Student: The starting design is a 72-residue minibinder against a radical SAM protein from Nitrososphaerota.

The target sequence is: MDSSDDIFVYGMDPRTAKGMEPNREALEELFTAIMSTGVEHTKPTHGTLAGAIADEKLLPNLSRIMKAGPDNMIGVQAGFETGSLRLIGKYADRKLAPYDPSEWHWVVKEGVKSMNENYWIPAFTLIMGLDNDETPEDSWETIRLLSELEHEQPDSMFTATALNFVPIGLLGKF

The binder sequence is: GYKYILKPLVDFDSEEDKENLEAFEDFINMVLANVEIFDEDDDEFAKKRIRSGLFVIKYFAKRNDLDVTITK

Predicted starting complex, target first:
Amino acid sequence: MDSSDDIFVYGMDPRTAKGMEPNREALEELFTAIMSTGVEHTKPTHGTLAGAIADEKLLPNLSRIMKAGPDNMIGVQAGFETGSLRLIGKYADRKLAPYDPSEWHWVVKEGVKSMNENYWIPAFTLIMGLDNDETPEDSWETIRLLSELEHEQPDSMFTATALNFVPIGLLGKF
Amino acid sequence: GYKYILKPLVDFDSEEDKENLEAFEDFINMVLANVEIFDEDDDEFAKKRIRSGLFVIKYFAKRNDLDVTITK
């Protein structure tokens, strides 16, 4: 079984939600059930930075259930995609829920901070070639956001990796 | 570990340009730190992650009039 795309929105009903928000109770039930099987460790595969902070009780409660701590940090693939406010609003609406695209940089910084404070380490995914009219300015927004994060939160723990890469042929044209 | 040489291909003389160059070096070092985590493993997953990290650096550099050479 492949991992879900975004466990922090598990149990959400998109037909009725104005924005997508985490269903904390469903996630707590899921991980409680998993931990009741006697496993020593478990982890989600994917989550969103926005979902992680939208319910202030979510991460603390999940960390407690999963026995997260300094000796048991929880890794999660967290959709980042781009620092471009234009592109994130155009292509990654679910990653923003429940926040507005204009809040994306704050969501990223707050998400990393909140995750780390609760013993979670996000592994960011970066997508390149997201839009045919992507510009160098879009790229600089990503680069500057990551630099700001490092300088503003020098003890932050996160990794950055590329996912859904631009084909090699497109790189050869640069 | 990994080493890099960053060469602007055009003038980066404004104050904004200098801030951007500093941010780009932060970005390079951030990605290389991630690559080094996988460098100790010797499986196909680790090799893919290393290639992805090095590729990301060169991709962003090329789009922004920068040349980056990376060596181990």

How does it sit?

Tutor: The structures and binding effects here are all computed, not measured. Two binder helices form most of the interface. On the first, Phe24, Phe27 and Met30 lie along a target helix bearing Trp140, Ile143 and Leu146. On the second, Phe55, Val56, Tyr59 and Phe60 gather around the target's loop residue Met128. This design is our first baseline.

Student: Before I order methionine in place of Ala23, does it hurt binding?

Tutor: Yes, predicted binding suffers badly. Ala23, on the first helix, rests against target Arg144, whereas the variant cannot be placed with confidence. There may be too little room for a long side chain. Alanine stays.

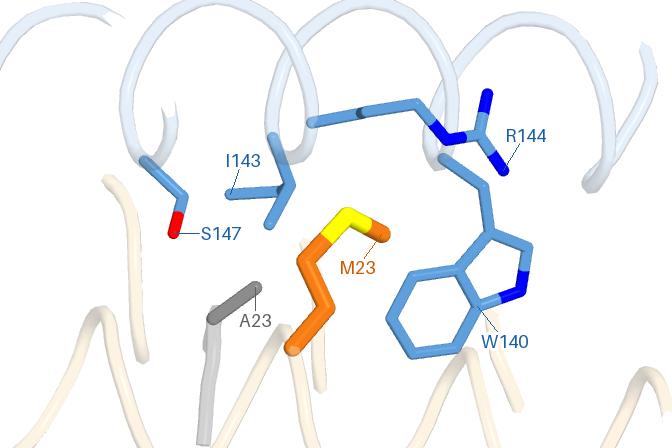
Methionine in place of Ala23 near target Trp140, Ile143, Arg144 and Ser147, with the old side chain gray, the new orange and the target's residues blue. These views use one predicted model apiece and draw its polar contacts as dashes; the text goes by what most predictions agree on, which may be fewer bonds.

Student: Does tyrosine in place of Phe55 make a weaker or stronger partner?

Tutor: Apparently neither, in the prediction. This second-helix ring trades target Met128 and Leu171 for Asn164 and Val166, while binder Ser52 gains a hydrogen bond to the backbone of target Ala162. The changes may cancel, and the baseline keeps phenylalanine.

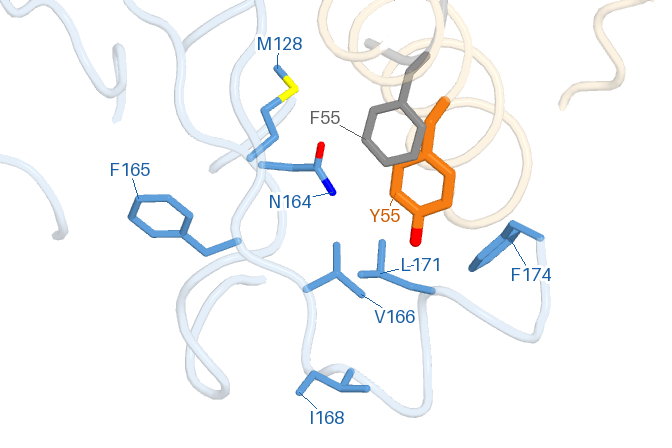
Tyrosine in place of Phe55, with target Met128, Asn164, Val166 and Leu171.

Student: Will the target be bound less tightly with glutamate in place of Phe24?

Tutor: Yes, far less tightly, by prediction. Phe24 nestles against target Trp140 and Ile143, and the variant has no reliable bound arrangement. A carboxylate is costly to strip of water and probably suits that nonpolar patch poorly. Phe24 stays.

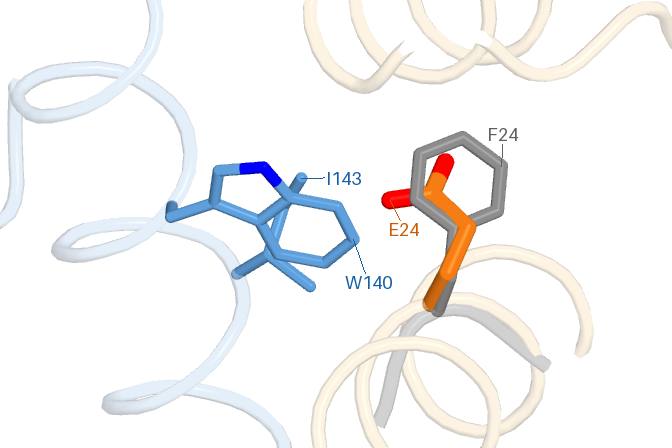
Glutamate in place of Phe24, overlaid on the earlier pose beside target Trp140 and Ile143.

Student: Which direction does binding move with leucine in place of Phe12 and lysine in place of Phe27?

Tutor: Sharply downward in the model, so both are dropped. Phe12, in a binder loop, only grazes target Trp140, while Phe27 lies against target Ile143 and Leu146. The variant's placement is uncertain. Putting a charge against those hydrocarbon side chains is a plausible cause, but the mutations aren't separated.

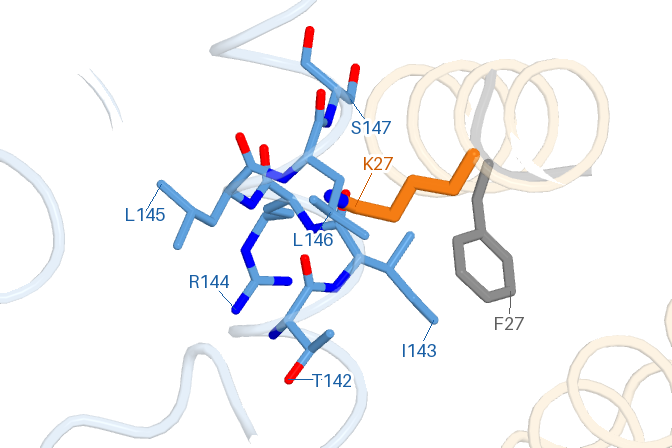
Lysine in place of Phe27, overlaid on the earlier pose near target Ile143 and Leu146.

Student: Is tyrosine in place of Asp26, with valine in place of Asn34, neutral for binding?

Tutor: No, it's predicted to be very detrimental. On the first helix, Asp26 hydrogen-bonds to target Ser147 and His151, and Asn34 touches target Thr159. No convincing complex emerges for the variant. Lost polar bonds or awkward bulk could be responsible, and neither mutation is kept.

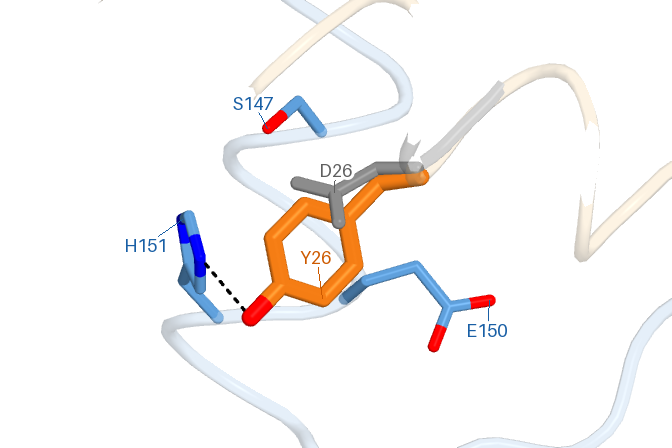
Tyrosine in place of Asp26, with target Ser147, Glu150 and His151.

Student: What is the net effect of serine alone in place of Asn34?

Tutor: A net gain in predicted binding, making this the baseline. Where asparagine leans on target Thr159, serine hydrogen-bonds to Thr161 on the same strand. Binder Ser52 also gains a bond to the backbone of target Ala162, though binder Arg63 loses one to target Ser139. A smaller polar residue may fit better against the strand.

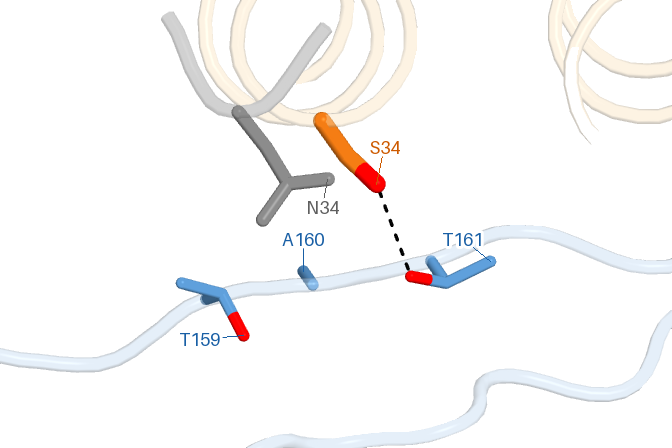
Serine in place of Asn34, with target Thr159, Ala160 and Thr161.

Student: Before isoleucine in place of Leu6 goes on the order sheet, does it hurt binding?

Tutor: No, it's predicted to be essentially neutral. This position is on the binder's first strand, where neither side chain makes lasting contact with the target. Leucine stays.

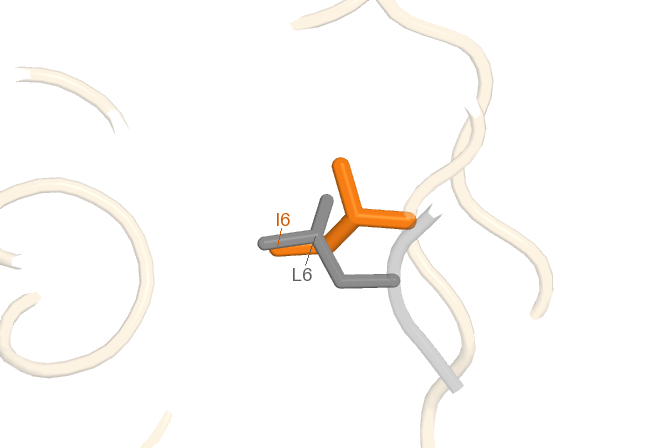
Isoleucine in place of Leu6, with no target residue near enough to draw.

Student: Is the variant with tyrosine in place of Phe27 and glycine in place of Ser52 weaker or stronger?

Tutor: Neither, it appears from the model. Tyrosine keeps the ring's contacts with target Leu126, Ile143 and Leu146 and reaches Ala160, bonding to its backbone. Binder Arg49 also gains a bond to target Thr159. On the second helix, however, glycine gives up serine's hydrogen bonds to target Ala162 and Asn164. Gains may offset losses, and the baseline stands.

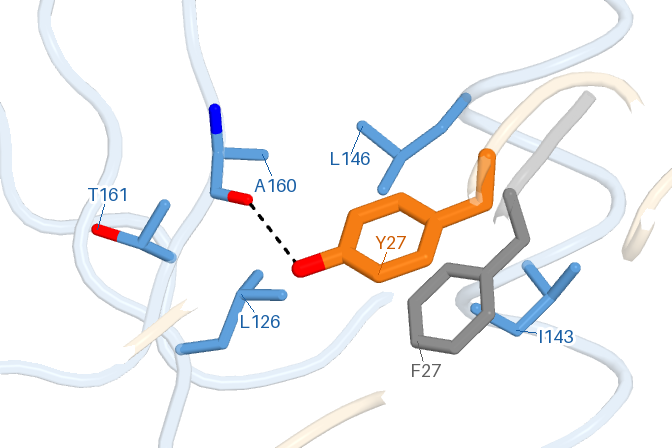
Tyrosine in place of Phe27, with target Leu126, Ile143, Leu146 and Ala160.

Student: Will the target be held less tightly with asparagine in place of Ser52?

Tutor: Yes, less tightly, the prediction says. Serine bonds to the target backbone at Ala162 and Asn164, and to the Asn164 side chain. Asparagine merely brushes that stretch. Although polar, it is probably too long for the same geometry, so serine stays.

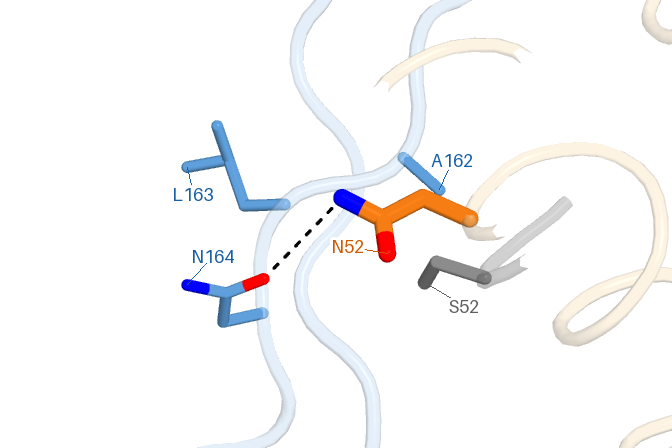
Asparagine in place of Ser52, with target Ala162, Leu163 and Asn164.

Student: Which way does binding move with serine in place of Val56?

Tutor: Downward, as computed. Valine fits against target Met128, Ala162, Leu163 and Asn164, while serine retains only Met128. Binder Tyr59 gains a bond to the backbone of target Gly129, but that seemingly cannot replace the lost nonpolar packing. Valine stays.

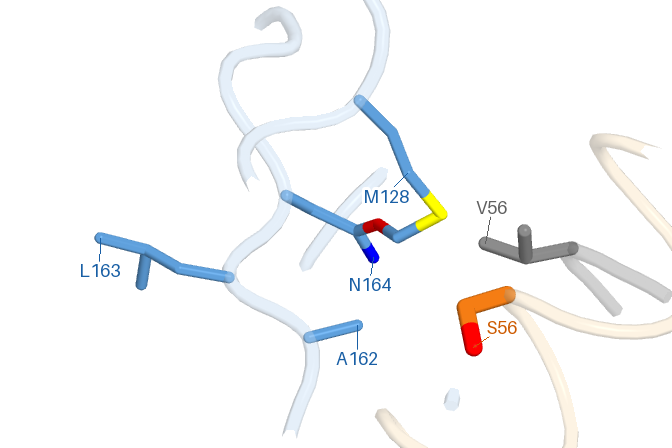
Serine in place of Val56, with target Met128, Ala162, Leu163 and Asn164.

Student: Is isoleucine in place of Met30 a neutral change?

Tutor: No, it's predicted to be beneficial, and it joins the baseline. Isoleucine keeps target Leu146 and Phe158 but, in this model, leaves Glu150. Binder Ala23 loses touch with target Arg144, and binder Asp26 no longer sits close to target Glu150. Compact hydrophobic packing and less repulsion between those acids may explain the gain.

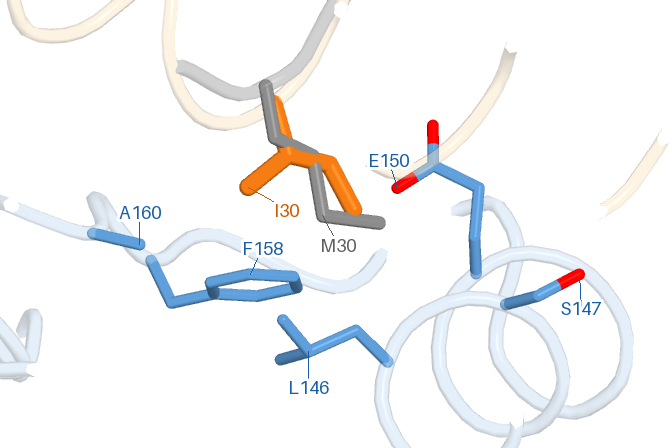
Isoleucine in place of Met30, with target Leu146, Glu150 and Phe158.

Student: What is the net effect of aspartate in place of Lys62 and methionine in place of Arg63?

Tutor: A net gain in modelled binding, so both second-helix mutations are carried forward. Position 62 has no stable target contact either way. Arg63 bonds to the backbone of target Glu134 and touches Thr135, whereas methionine settles on target Pro136. Binder Asn64 also gains a bond to target Ser139. Proline's nonpolar ring plausibly suits methionine, but the credit belongs to the pair.

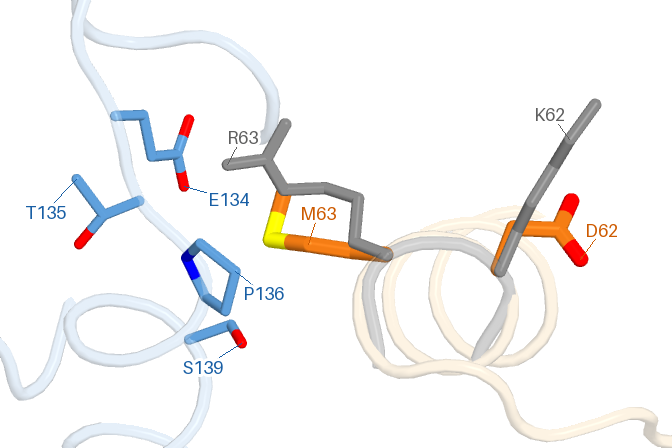
Methionine in place of Arg63 and aspartate in place of Lys62, with target Glu134, Thr135, Pro136 and Ser139.

Student: Before I order asparagine in place of Ser34 with glutamate in place of Met63, does that hurt binding?

Tutor: Yes, predicted binding suffers greatly, and the baseline stands. Ser34 now touches target Thr159 and Ala160, bonding to the latter's backbone, and asparagine does likewise. Glutamate scarcely reaches target Pro136. Binder Phe38 and Arg49 lose target Thr161, and binder Asn64 loses its bond to target Ser139. Both mutations may contribute, since asparagine already compares poorly with serine here.

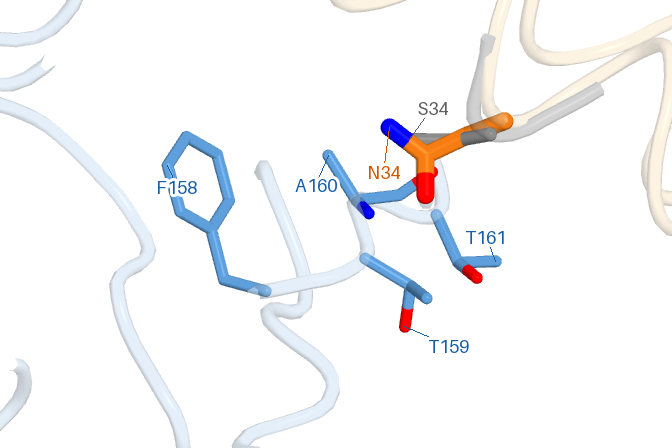
Asparagine in place of Ser34, with target Phe158, Thr159, Ala160 and Thr161.

Student: Does histidine in place of Phe60 give a weaker or stronger partner?

Tutor: Apparently neither, as modelled. Phenylalanine contacts target Ser139, Thr142 and Ile143. Histidine loses Thr142 but hydrogen-bonds to Ser139, and binder Tyr59 gains bonds to target Gly129 and Glu134. Polar bonds may compensate for reduced packing. Phe60 stays.

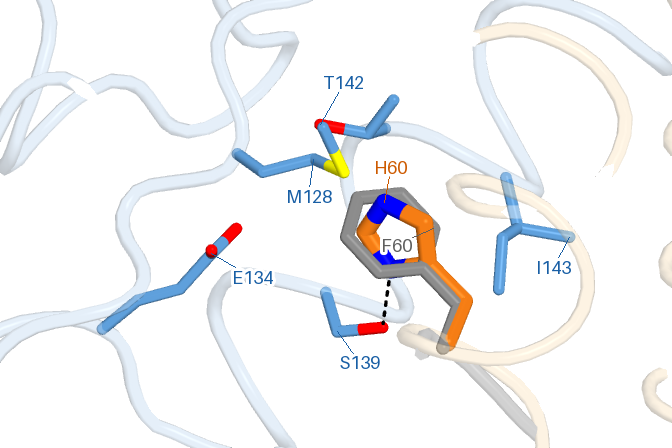
Histidine in place of Phe60, with target Glu134, Ser139, Thr142 and Ile143.

Student: Will binding be less tight with serine in place of Phe24 and arginine in place of Tyr59?

Tutor: Yes, it's expected to be far less tight, so neither is kept. Serine hardly reaches target Trp140 and Ile143, and arginine exchanges tyrosine's contact with target Met128 for Leu130. Binder Phe27 and Ile30 both lose target Leu146. Despite new hydrogen bonds elsewhere, the hydrophobic center appears to loosen.

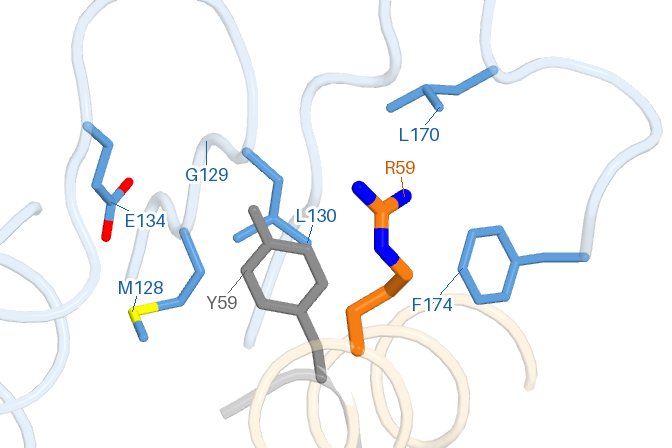
Arginine in place of Tyr59, with target Met128, Gly129, Leu130 and Glu134.

Student: Where does binding go if arginine in place of Tyr59 comes with asparagine in place of Asp26?

Tutor: Downward in the prediction, leaving the baseline unchanged. Arginine here keeps target Met128, while asparagine holds the bond to target Ser147 but loses the one to His151. That missing bond or the missing aromatic ring could matter, but neither mutation is isolated.

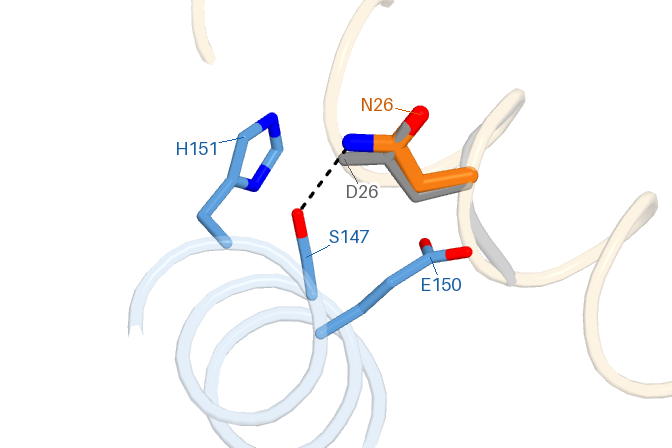
Asparagine in place of Asp26, with target Ser147, Glu150 and His151.

Student: Is aspartate in place of Asn20 neutral for binding?

Tutor: Yes, neutral by prediction. This first-helix position still touches target Trp140, and its hydrogen bond to target Arg144 becomes a salt bridge. Binder Asp26, however, again lies near target Glu150, and their repulsion may cancel any benefit. Asn20 stays.

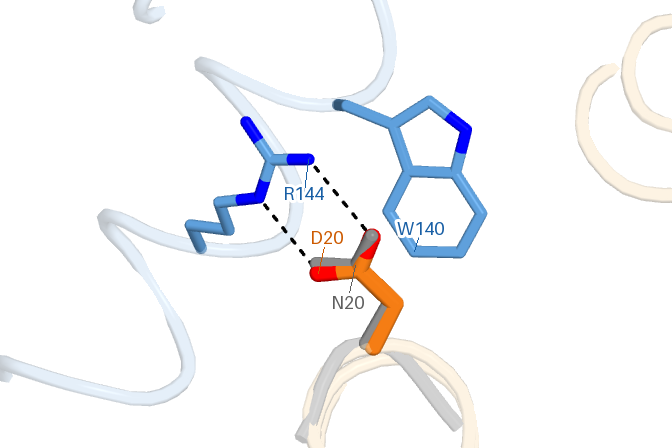
Aspartate in place of Asn20, with target Trp140 and Arg144.

Student: Which design comes out best overall?

Tutor: The one with isoleucine in place of Met30, serine in place of Asn34, aspartate in place of Lys62 and methionine in place of Arg63. It is predicted to bind far better than the start, with a confidently modelled interface.

Its sequence is: GYKYILKPLVDFDSEEDKENLEAFEDFINIVLASVEIFDEDDDEFAKKRIRSGLFVIKYFADMNDLDVTITK

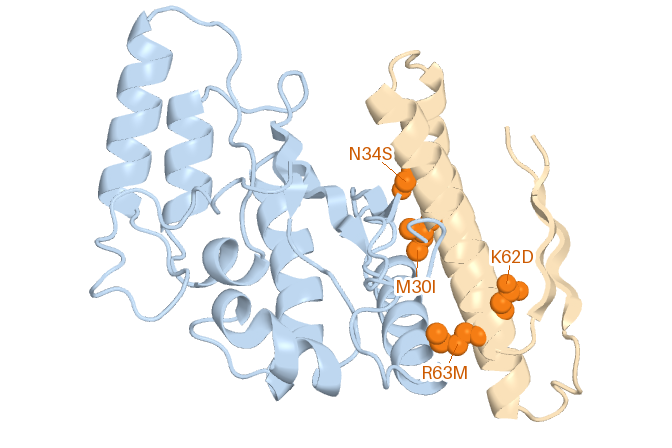
The final complex, with the target pale blue, the binder pale orange and side chains that differ from the start as orange spheres.

Student: So what does this target want from a binder?

Tutor: The predictions favor a hydrophobic center. Binder Phe24, Phe27 and Ile30 cover the target's Trp140, Ile143, Leu146 and Phe158, while binder Phe55, Val56 and Tyr59 surround target Met128, and binder Phe60 meets target Ile143. Some ring swaps are tolerated, including tyrosine at 55 and histidine at 60.

Around that center, they favor small polar residues at binder positions 34 and 52 against the target strand, Asp26 bonding to target Ser147 and His151, and Asn64 bonding to target Ser139 and Trp140. Binder Met63 against target Pro136 is favored in company with Asp62.

They argue against a long side chain at binder position 23, asparagine at 52, serine at 56 and charge in the hydrophobic center. An added hydrogen bond or salt bridge does not guarantee better predicted binding, so weigh it against whatever changes nearby.